Biochemist: The site on this HMA domain-containing protein from Spirochaetota mixes greasy side chains with polar and charged ones. How does a binder cover the first kind without leaving the others stripped of water and unpaired? We begin with a 91-residue minibinder.

The target sequence is: MKNDLERTNTKQAKLKLSGATCASCVFTIEHAGRKVQGVADVNVDASKGEISVSYGGNAGSLERIKEIVHRLGYSAEIDWDTVRDA

The starting binder is: DVDEIKELIAELADNTSEETAKKNFRRLRELIRREIGSADRRELAELIQFARNIARLLEIEMEEDPSDNKERIIEFLRELIDELEEIAERT

Predicted complex (target, then binder):
């Protein structure tokens, strides 16, 4: 598991994902999200419609992931309840 | 196999140097010639969608960080998609 020690210094958040159900869509979102500055990891659960993000705590990183997802042709909404708890 | 083709396409999305991109172009053409005849219709559709996704991602990145190398990779992917679609129509 990547960066278990870094997880003690990172925050967690989720986005609600719709419109993306294929394996290549999951891969693309995860790959693109991992390139965003301030993001340590991204995991997509297409069956639950969730994007789980490990990041440094800057909400701008989450907004960038949302923007990229929209530009890929899918829909994402930041789950702000998960952001406050982190 | 089809998984190796996907991996080489994915590598093209990773800030790939011009030299690495040219190497991947050659390997992709070779693998498609050798292995695509054994791919079924579902596998071809998955490859086409994957290549489209990567090309779209690079197109998005080109708006913020233009690069001649990215443009060449996008052009290669479009050519690859056209070839794969032609093969899928005959399959």
């Amino acid at each position: 598991m990547k960066n278990d020690l870094e997880r003690t210094n990172t925050k967690q958040a989720k986005l609600k994902l719709s419109g993306a159900t294929c394996a290549s869509c999951v891969f693309t979102i995860e790959h693109a999200g991992r390139k965003v500055q301030g993001v340590a990891d991204v995991n997509v659960d297409a069956s639950k419609g969730e994007i789980s993000v490990s990041y440094g705590g800057n909400a701008g990183s989450l907004e960038r992931i949302k923007e990229i997802v929209h530009r890929l042709g899918y829909s994402a909404e930041i789950d702000w309840d998960t952001v406050r708890d982190a | 196999d089809v998984d190796e083709i996907k991996e080489l396409i994915a590598e093209l999305a990773d800030n790939t140097s011009e030299e690495t991109a040219k190497k991947n172009f050659r390997r992709l053409r070779e693998l498609i010639r050798r292995e695509i005849g054994s791919a079924d219709r579902r596998e071809l559709a998955e490859l086409i969608q994957f290549a489209r996704n990567i090309a779209r991602l690079l197109e998005i990145e080109m708006e913020e960080d233009p690069s001649d190398n990215k443009e060449r990779i996008i052009e290669f992917l479009r050519e690859l998609i056209d070839e794969l679609e032609e093969i899928a129509e005959r399959t």

Structural biologist: Every structure and outcome here is a computed prediction, with nothing measured in a lab. The binder initially meets the target with helices 1 and 3. Each round mutates the current lead, meaning the best binder so far.

Biochemist: Is E7R expected to let the binder engage the target more strongly?

Structural biologist: No, about as strongly, by prediction. Neither glutamate nor arginine at this helix 1 position makes a lasting target contact, which may be why reversing the charge matters so little. The starting design remains the current lead.

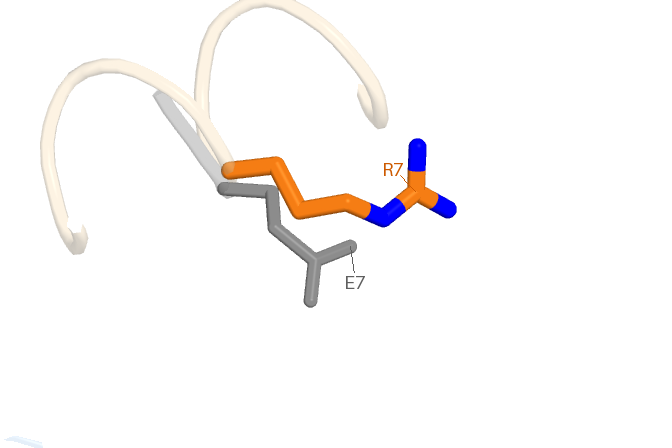
E7R, with no target residue near enough to draw; close-ups show old side chains in gray, new ones in orange and target residues in blue. Dashes in these pictures mark polar contacts in a single prediction; the text goes by what most predictions agree on, which may be fewer bonds.

Biochemist: How does E63K affect the computed thermodynamic favourability of binding?

Structural biologist: It is predicted to fall sharply. Binder Glu63, on helix 3, forms a salt bridge with target Arg71, and with lysine there the binder cannot be placed reliably. An attraction has probably become a repulsion, so Glu63 stays.

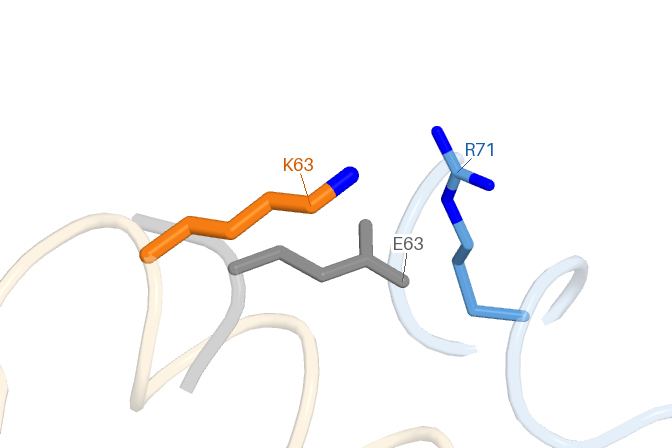
E63K, shown with target Arg71.

Biochemist: Do E4R and N53L together strengthen the binder's modelled hold?

Structural biologist: Yes, predicted binding strengthens, and both enter the current lead. On helix 3, Asn53 hydrogen-bonds to the side chain and backbone of target Ser24 and rests against target Thr28. Leucine gives up those bonds but nestles among target Ser24, Cys25, Thr28, Leu72 and Tyr74, while binder Ile60 loses contact with target Leu72. Position 4, on helix 1, has no stable contact either way. Broader nonpolar packing is the likely explanation, though neither mutation is tested alone.

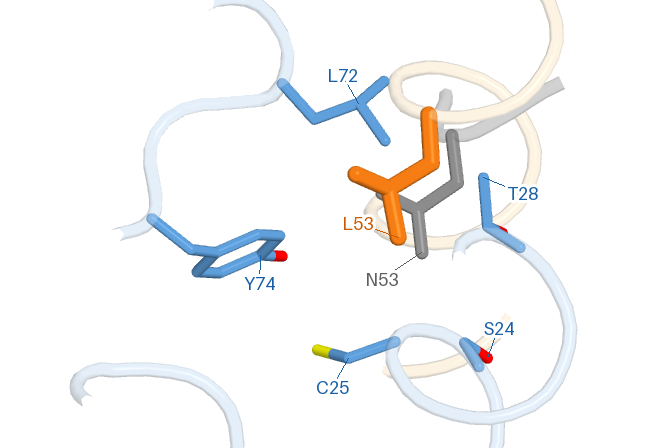
N53L, shown with target Ser24, Cys25, Thr28, Leu72 and Tyr74.

Biochemist: Can you tell me whether E46A improves or worsens computed binding?

Structural biologist: Neither; it looks neutral in the prediction. Glu46, on helix 3, only grazes target Ser24, and alanine makes no persistent contact, so there seems little to lose. The current lead is unchanged.

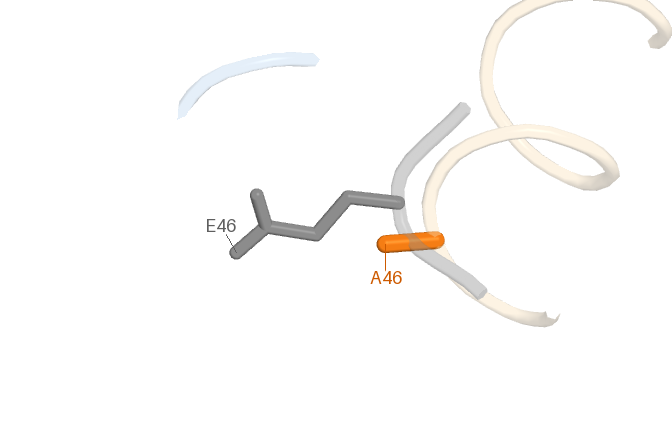
E46A, with no target residue near enough to draw.

Biochemist: Would A10L be a gain or a loss for modelled binding?

Structural biologist: A large predicted loss. Ala10, on helix 1, sits against target Phe27. Leucine lies against target His31 instead, and the backbone hydrogen bond from binder Ala13 to target Lys35 disappears. The larger side chain probably disturbs how the helix seats, and Ala10 stays.

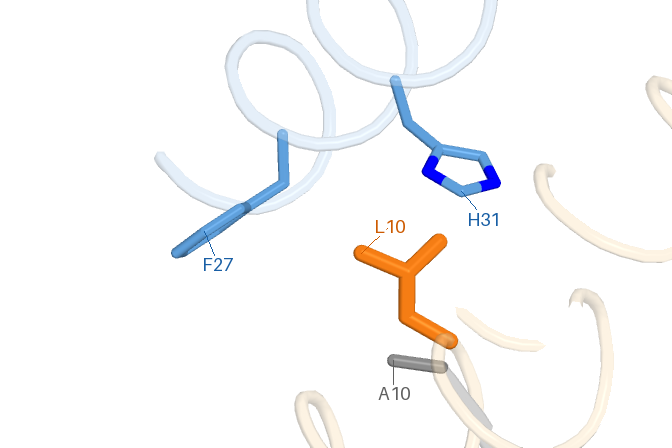
A10L, shown with target Phe27 and His31.

Biochemist: After L57E, is the binder predicted to bind more or less avidly?

Structural biologist: More avidly, the prediction suggests. Leu57, on helix 3, touches target Thr28 and Ala32. Glutamate keeps the Ala32 contact, lies against and hydrogen-bonds to target His31, and forms a salt bridge with target Lys35. Its carbon stem apparently supplies packing while its charged tip finds polar partners. Elsewhere, binder Asp14 gains a salt bridge to target Lys35, binder Ile60 regains target Leu72, and binder Glu64 settles against target Arg64, although binder Ala13 loses its backbone hydrogen bond. L57E joins the current lead.

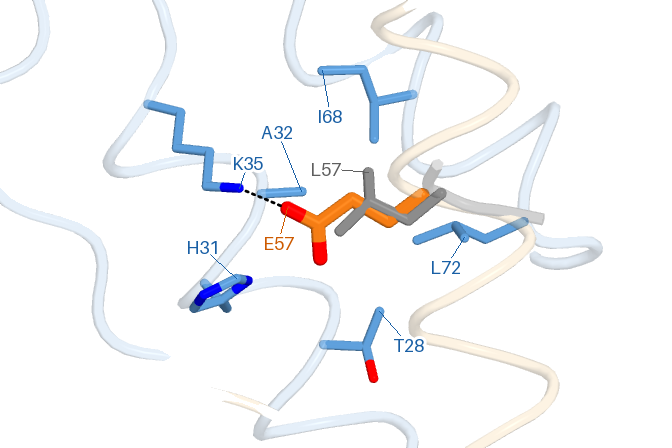
L57E, shown with target Thr28, His31, Ala32, Lys35, Ile68 and Leu72.

Biochemist: Is F50G expected to make the binder engage more strongly?

Structural biologist: No, less strongly, as modelled. Phe50, on helix 3, lies against target Ser24 and Phe27, whereas glycine just brushes that serine. Removing the ring presumably uncovers nonpolar surface, and glycine may also loosen the helix. Phe50 stays.

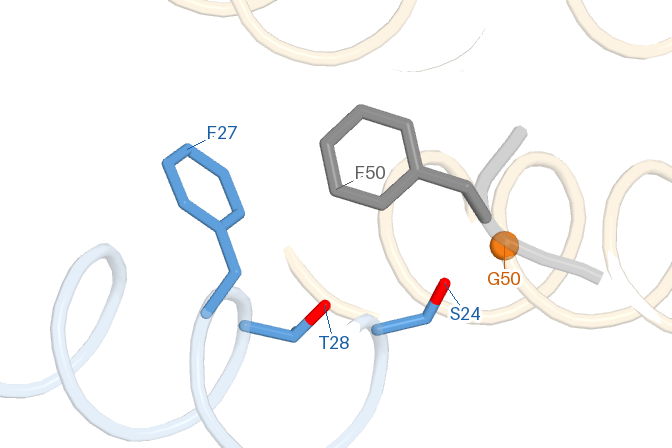
F50G, shown with target Ser24, Phe27 and Thr28.

Biochemist: What do E46M and R56D do to the computed favourability of binding?

Structural biologist: It drops steeply in the prediction. Both are on helix 3, where Arg56 hydrogen-bonds to the backbone of target Arg71 and leans on target Leu72. Asp56 instead forms a salt bridge with that arginine, Met46 meets target Cys25, and the binder shifts position. Its Lys6 and Glu7 now reach target Phe27, and its Gln49 bonds to the target Arg71 backbone. But binder Ala10 leaves target Phe27, binder Phe50 leaves target Ser24, and binder Asp14 loses its hydrogen bond to target His31. The new contacts seem a poor trade, though neither mutation can be singled out. Both are dropped.

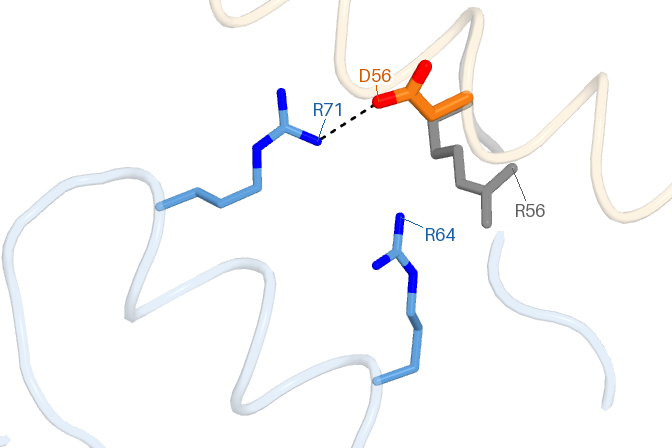
R56D, with the old binder laid onto the new pose, beside target Arg64 and Arg71.

Biochemist: Does E57D strengthen the modelled hold on the target?

Structural biologist: No, predicted binding gets much weaker. Binder Glu57 reaches target His31, Ala32 and Lys35, but aspartate yields no trustworthy arrangement of the complex. The charge is the same and the chain one carbon shorter, so reach probably matters. Even leucine supports a defined complex here, perhaps through packing that aspartate cannot offer. Glu57 stays.

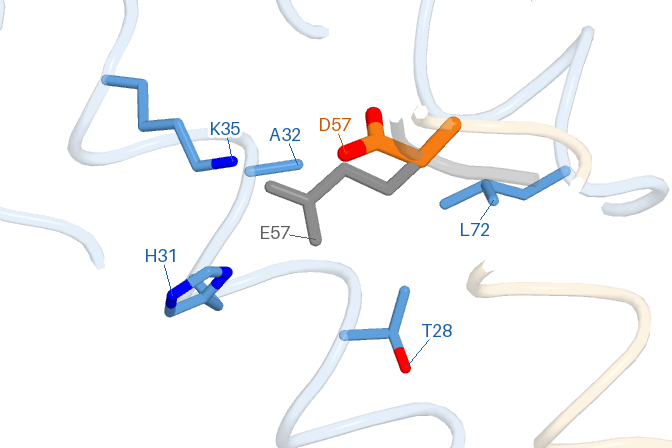
E57D, shown with target Thr28, His31, Ala32, Lys35 and Leu72.

Biochemist: Does K23R combined with F50G improve or worsen computed binding?

Structural biologist: It worsens predicted binding. Position 23, on helix 2, has no lasting target contact with either side chain. Gly50 again loses target Phe27 and only skims target Ser24, and binder Glu64 stops resting against target Arg64. F50G alone already does harm, and K23R shows no sign of rescuing it. Neither is kept.

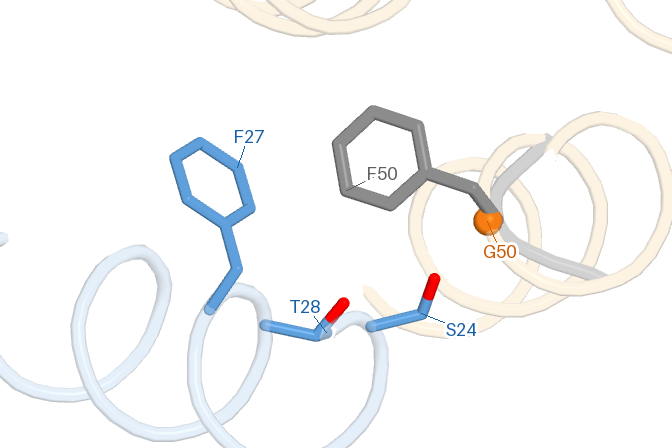
F50G, shown with target Ser24, Phe27 and Thr28.

Biochemist: Would A13V with Q49E be a gain or a loss?

Structural biologist: A large loss in computed binding. On helix 1, Ala13 grazes target His31 and Lys35, while valine presses against the histidine. On helix 3, position 49 only skims target Cys22 and Cys25, before and after. Binder Asp14 loses its salt bridge to target Lys35, and binder Glu64 its packing against target Arg64. Crowding by valine or an unpaired new charge could be responsible; this round cannot separate them, and both are discarded.

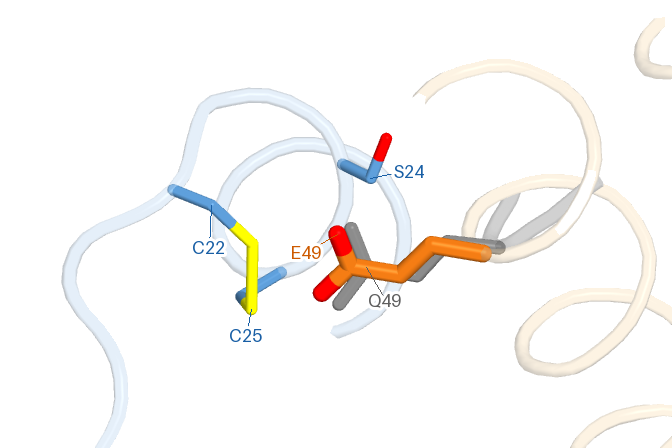
Q49E, shown with target Cys22, Ser24 and Cys25.

Biochemist: After F50M, is modelled binding more or less avid?

Structural biologist: Less avid, by prediction. Methionine still touches target Ser24 and Phe27, but the binder loses the salt bridge from its Asp14 to target Lys35, along with the packing of its Ile60 and Glu64 against target Leu72 and Arg64, respectively. A rigid ring may seat the whole interface better than a flexible chain. Phe50 stays.

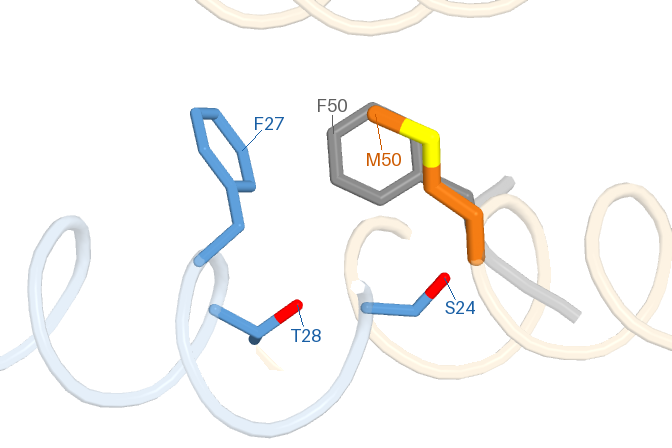
F50M, shown with target Ser24, Phe27 and Thr28.

Biochemist: Are K6R and L53M predicted to let the binder engage more strongly?

Structural biologist: No, it is expected to engage less strongly. On helix 1, Lys6 brushes target Ser24, and arginine has no stable contact. Binder Met53 touches target Ser24, Cys25, Thr28 and Tyr74, just as leucine does in the current lead. These contacts do not explain the decline, and neither mutation is kept.

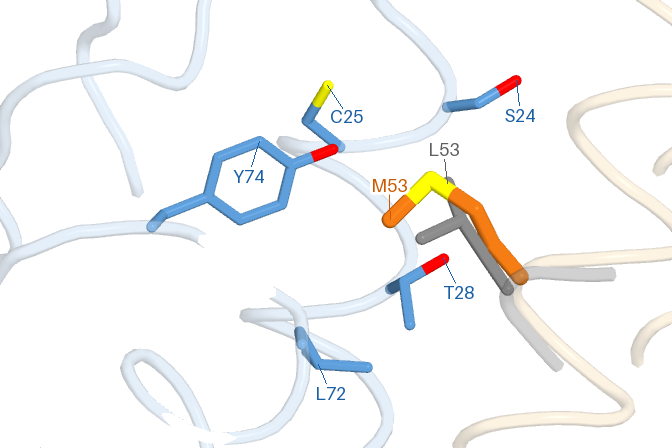
L53M, shown with target Ser24, Cys25, Thr28, Leu72 and Tyr74.

Biochemist: How is the computed favourability of binding affected by I60E?

Structural biologist: It goes far down in the prediction. Ile60, on helix 3, lies against target Arg71 and Leu72, and the glutamate variant has no dependable placement. A nearby arginine might seem to invite an acid, but this spot probably needs nonpolar cover for the leucine and the arginine's carbon stem. Ile60 stays.

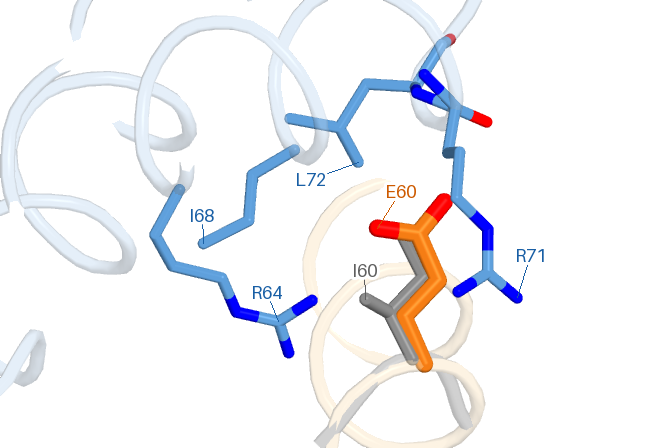
I60E, with the variant laid onto the earlier design's pose, beside target Arg64, Ile68, Arg71 and Leu72.

Biochemist: Do E46Y and I54M strengthen the binder's predicted hold?

Structural biologist: No, modelled binding gets far weaker. On helix 3, Tyr46 grazes target Ser24 as glutamate does, and Met54 keeps isoleucine's contact with target Phe27 while adding target Thr28. The contacts do not account for this loss, and neither mutation is isolated or kept.

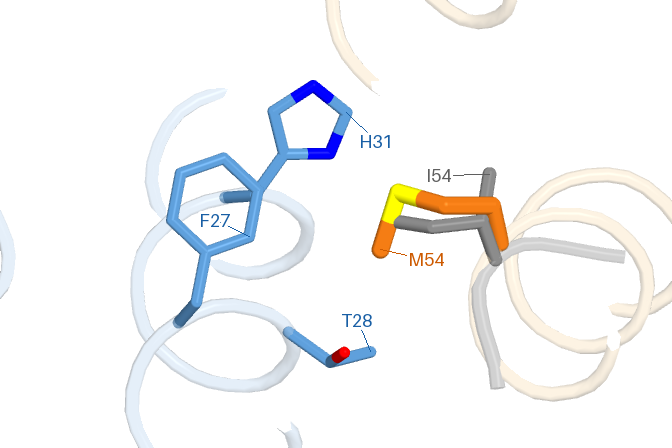
I54M, shown with target Phe27, Thr28 and His31.

Biochemist: Can you tell me whether D14F with E63F improves or worsens computed binding?

Structural biologist: It greatly worsens predicted binding. On helix 1, Asp14 hydrogen-bonds to target His31 and pairs with target Lys35, while binder Glu63 pairs with target Arg71. Phenylalanine can make neither kind of bond, and the binder's placement becomes uncertain. Lost polar pairing is a plausible cause, though each mutation's share is unknown. Both are rejected.

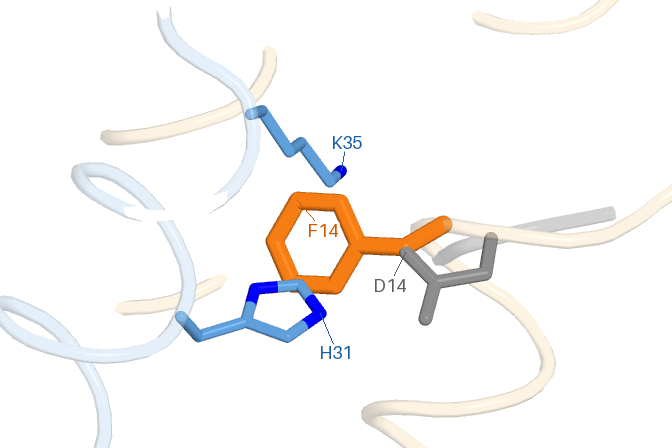
D14F, with the variant laid onto the earlier design's pose, beside target His31 and Lys35.

Biochemist: Would E11R and N15A together be a gain or a loss for modelled binding?

Structural biologist: A predicted gain, and both join the current lead. Neither position 11 on helix 1 nor position 15 in the following loop holds a target contact, before or after, so the contacts leave this gain unexplained.

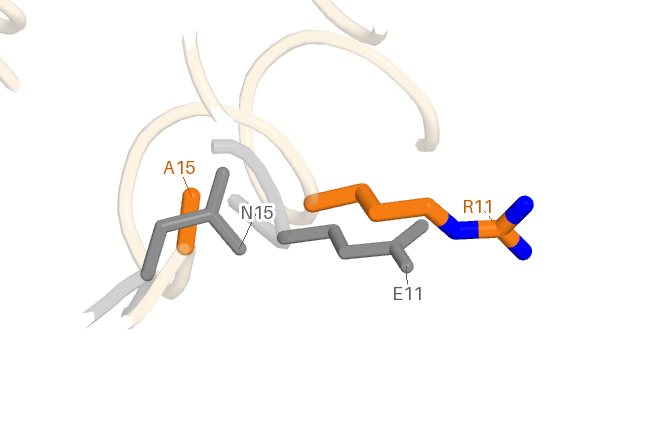
E11R and N15A, with no target residue near enough to draw.

Biochemist: Which design comes out best?

Structural biologist: The one carrying E4R, E11R, N15A, N53L and L57E. Its interface is confidently modelled, and its predicted binding is far better than at the start.

Its sequence is: DVDRIKELIARLADATSEETAKKNFRRLRELIRREIGSADRRELAELIQFARLIARELEIEMEEDPSDNKERIIEFLRELIDELEEIAERT

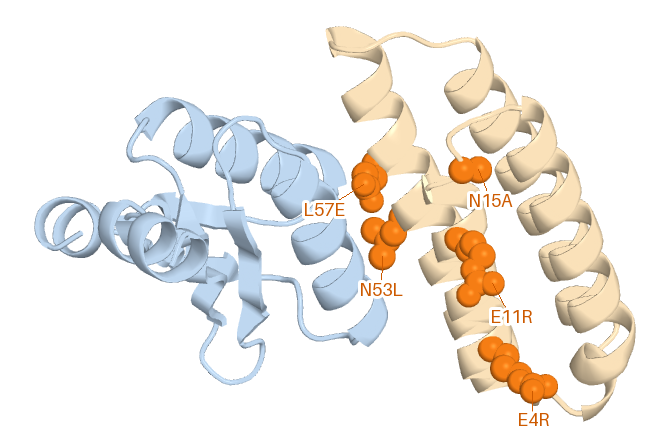
The final complex, with the target pale blue, the binder pale orange and side chains that differ from the start as orange spheres.

Biochemist: What does this target want from a binder?

Structural biologist: The predictions favour fitted nonpolar packing: the binder's small Ala10, aromatic Phe50 and branched Ile54 against target Phe27, its Leu53 among target Ser24, Cys25, Thr28 and Tyr74, and its Ile60 against target Arg71 and Leu72. They also favour well-placed binder acids: Asp14 and full-length Glu57 at target His31 and Lys35, Glu61 at that same lysine, Glu63 at target Arg71, and Glu64 at target Arg64. Binder Arg56 adds a hydrogen bond to the target Arg71 backbone despite the like charges. On the binder, the predictions argue against bulk at position 10, losing the ring at 50, shortening the acid at 57, putting an acid at 60 and reversing the charge at 63.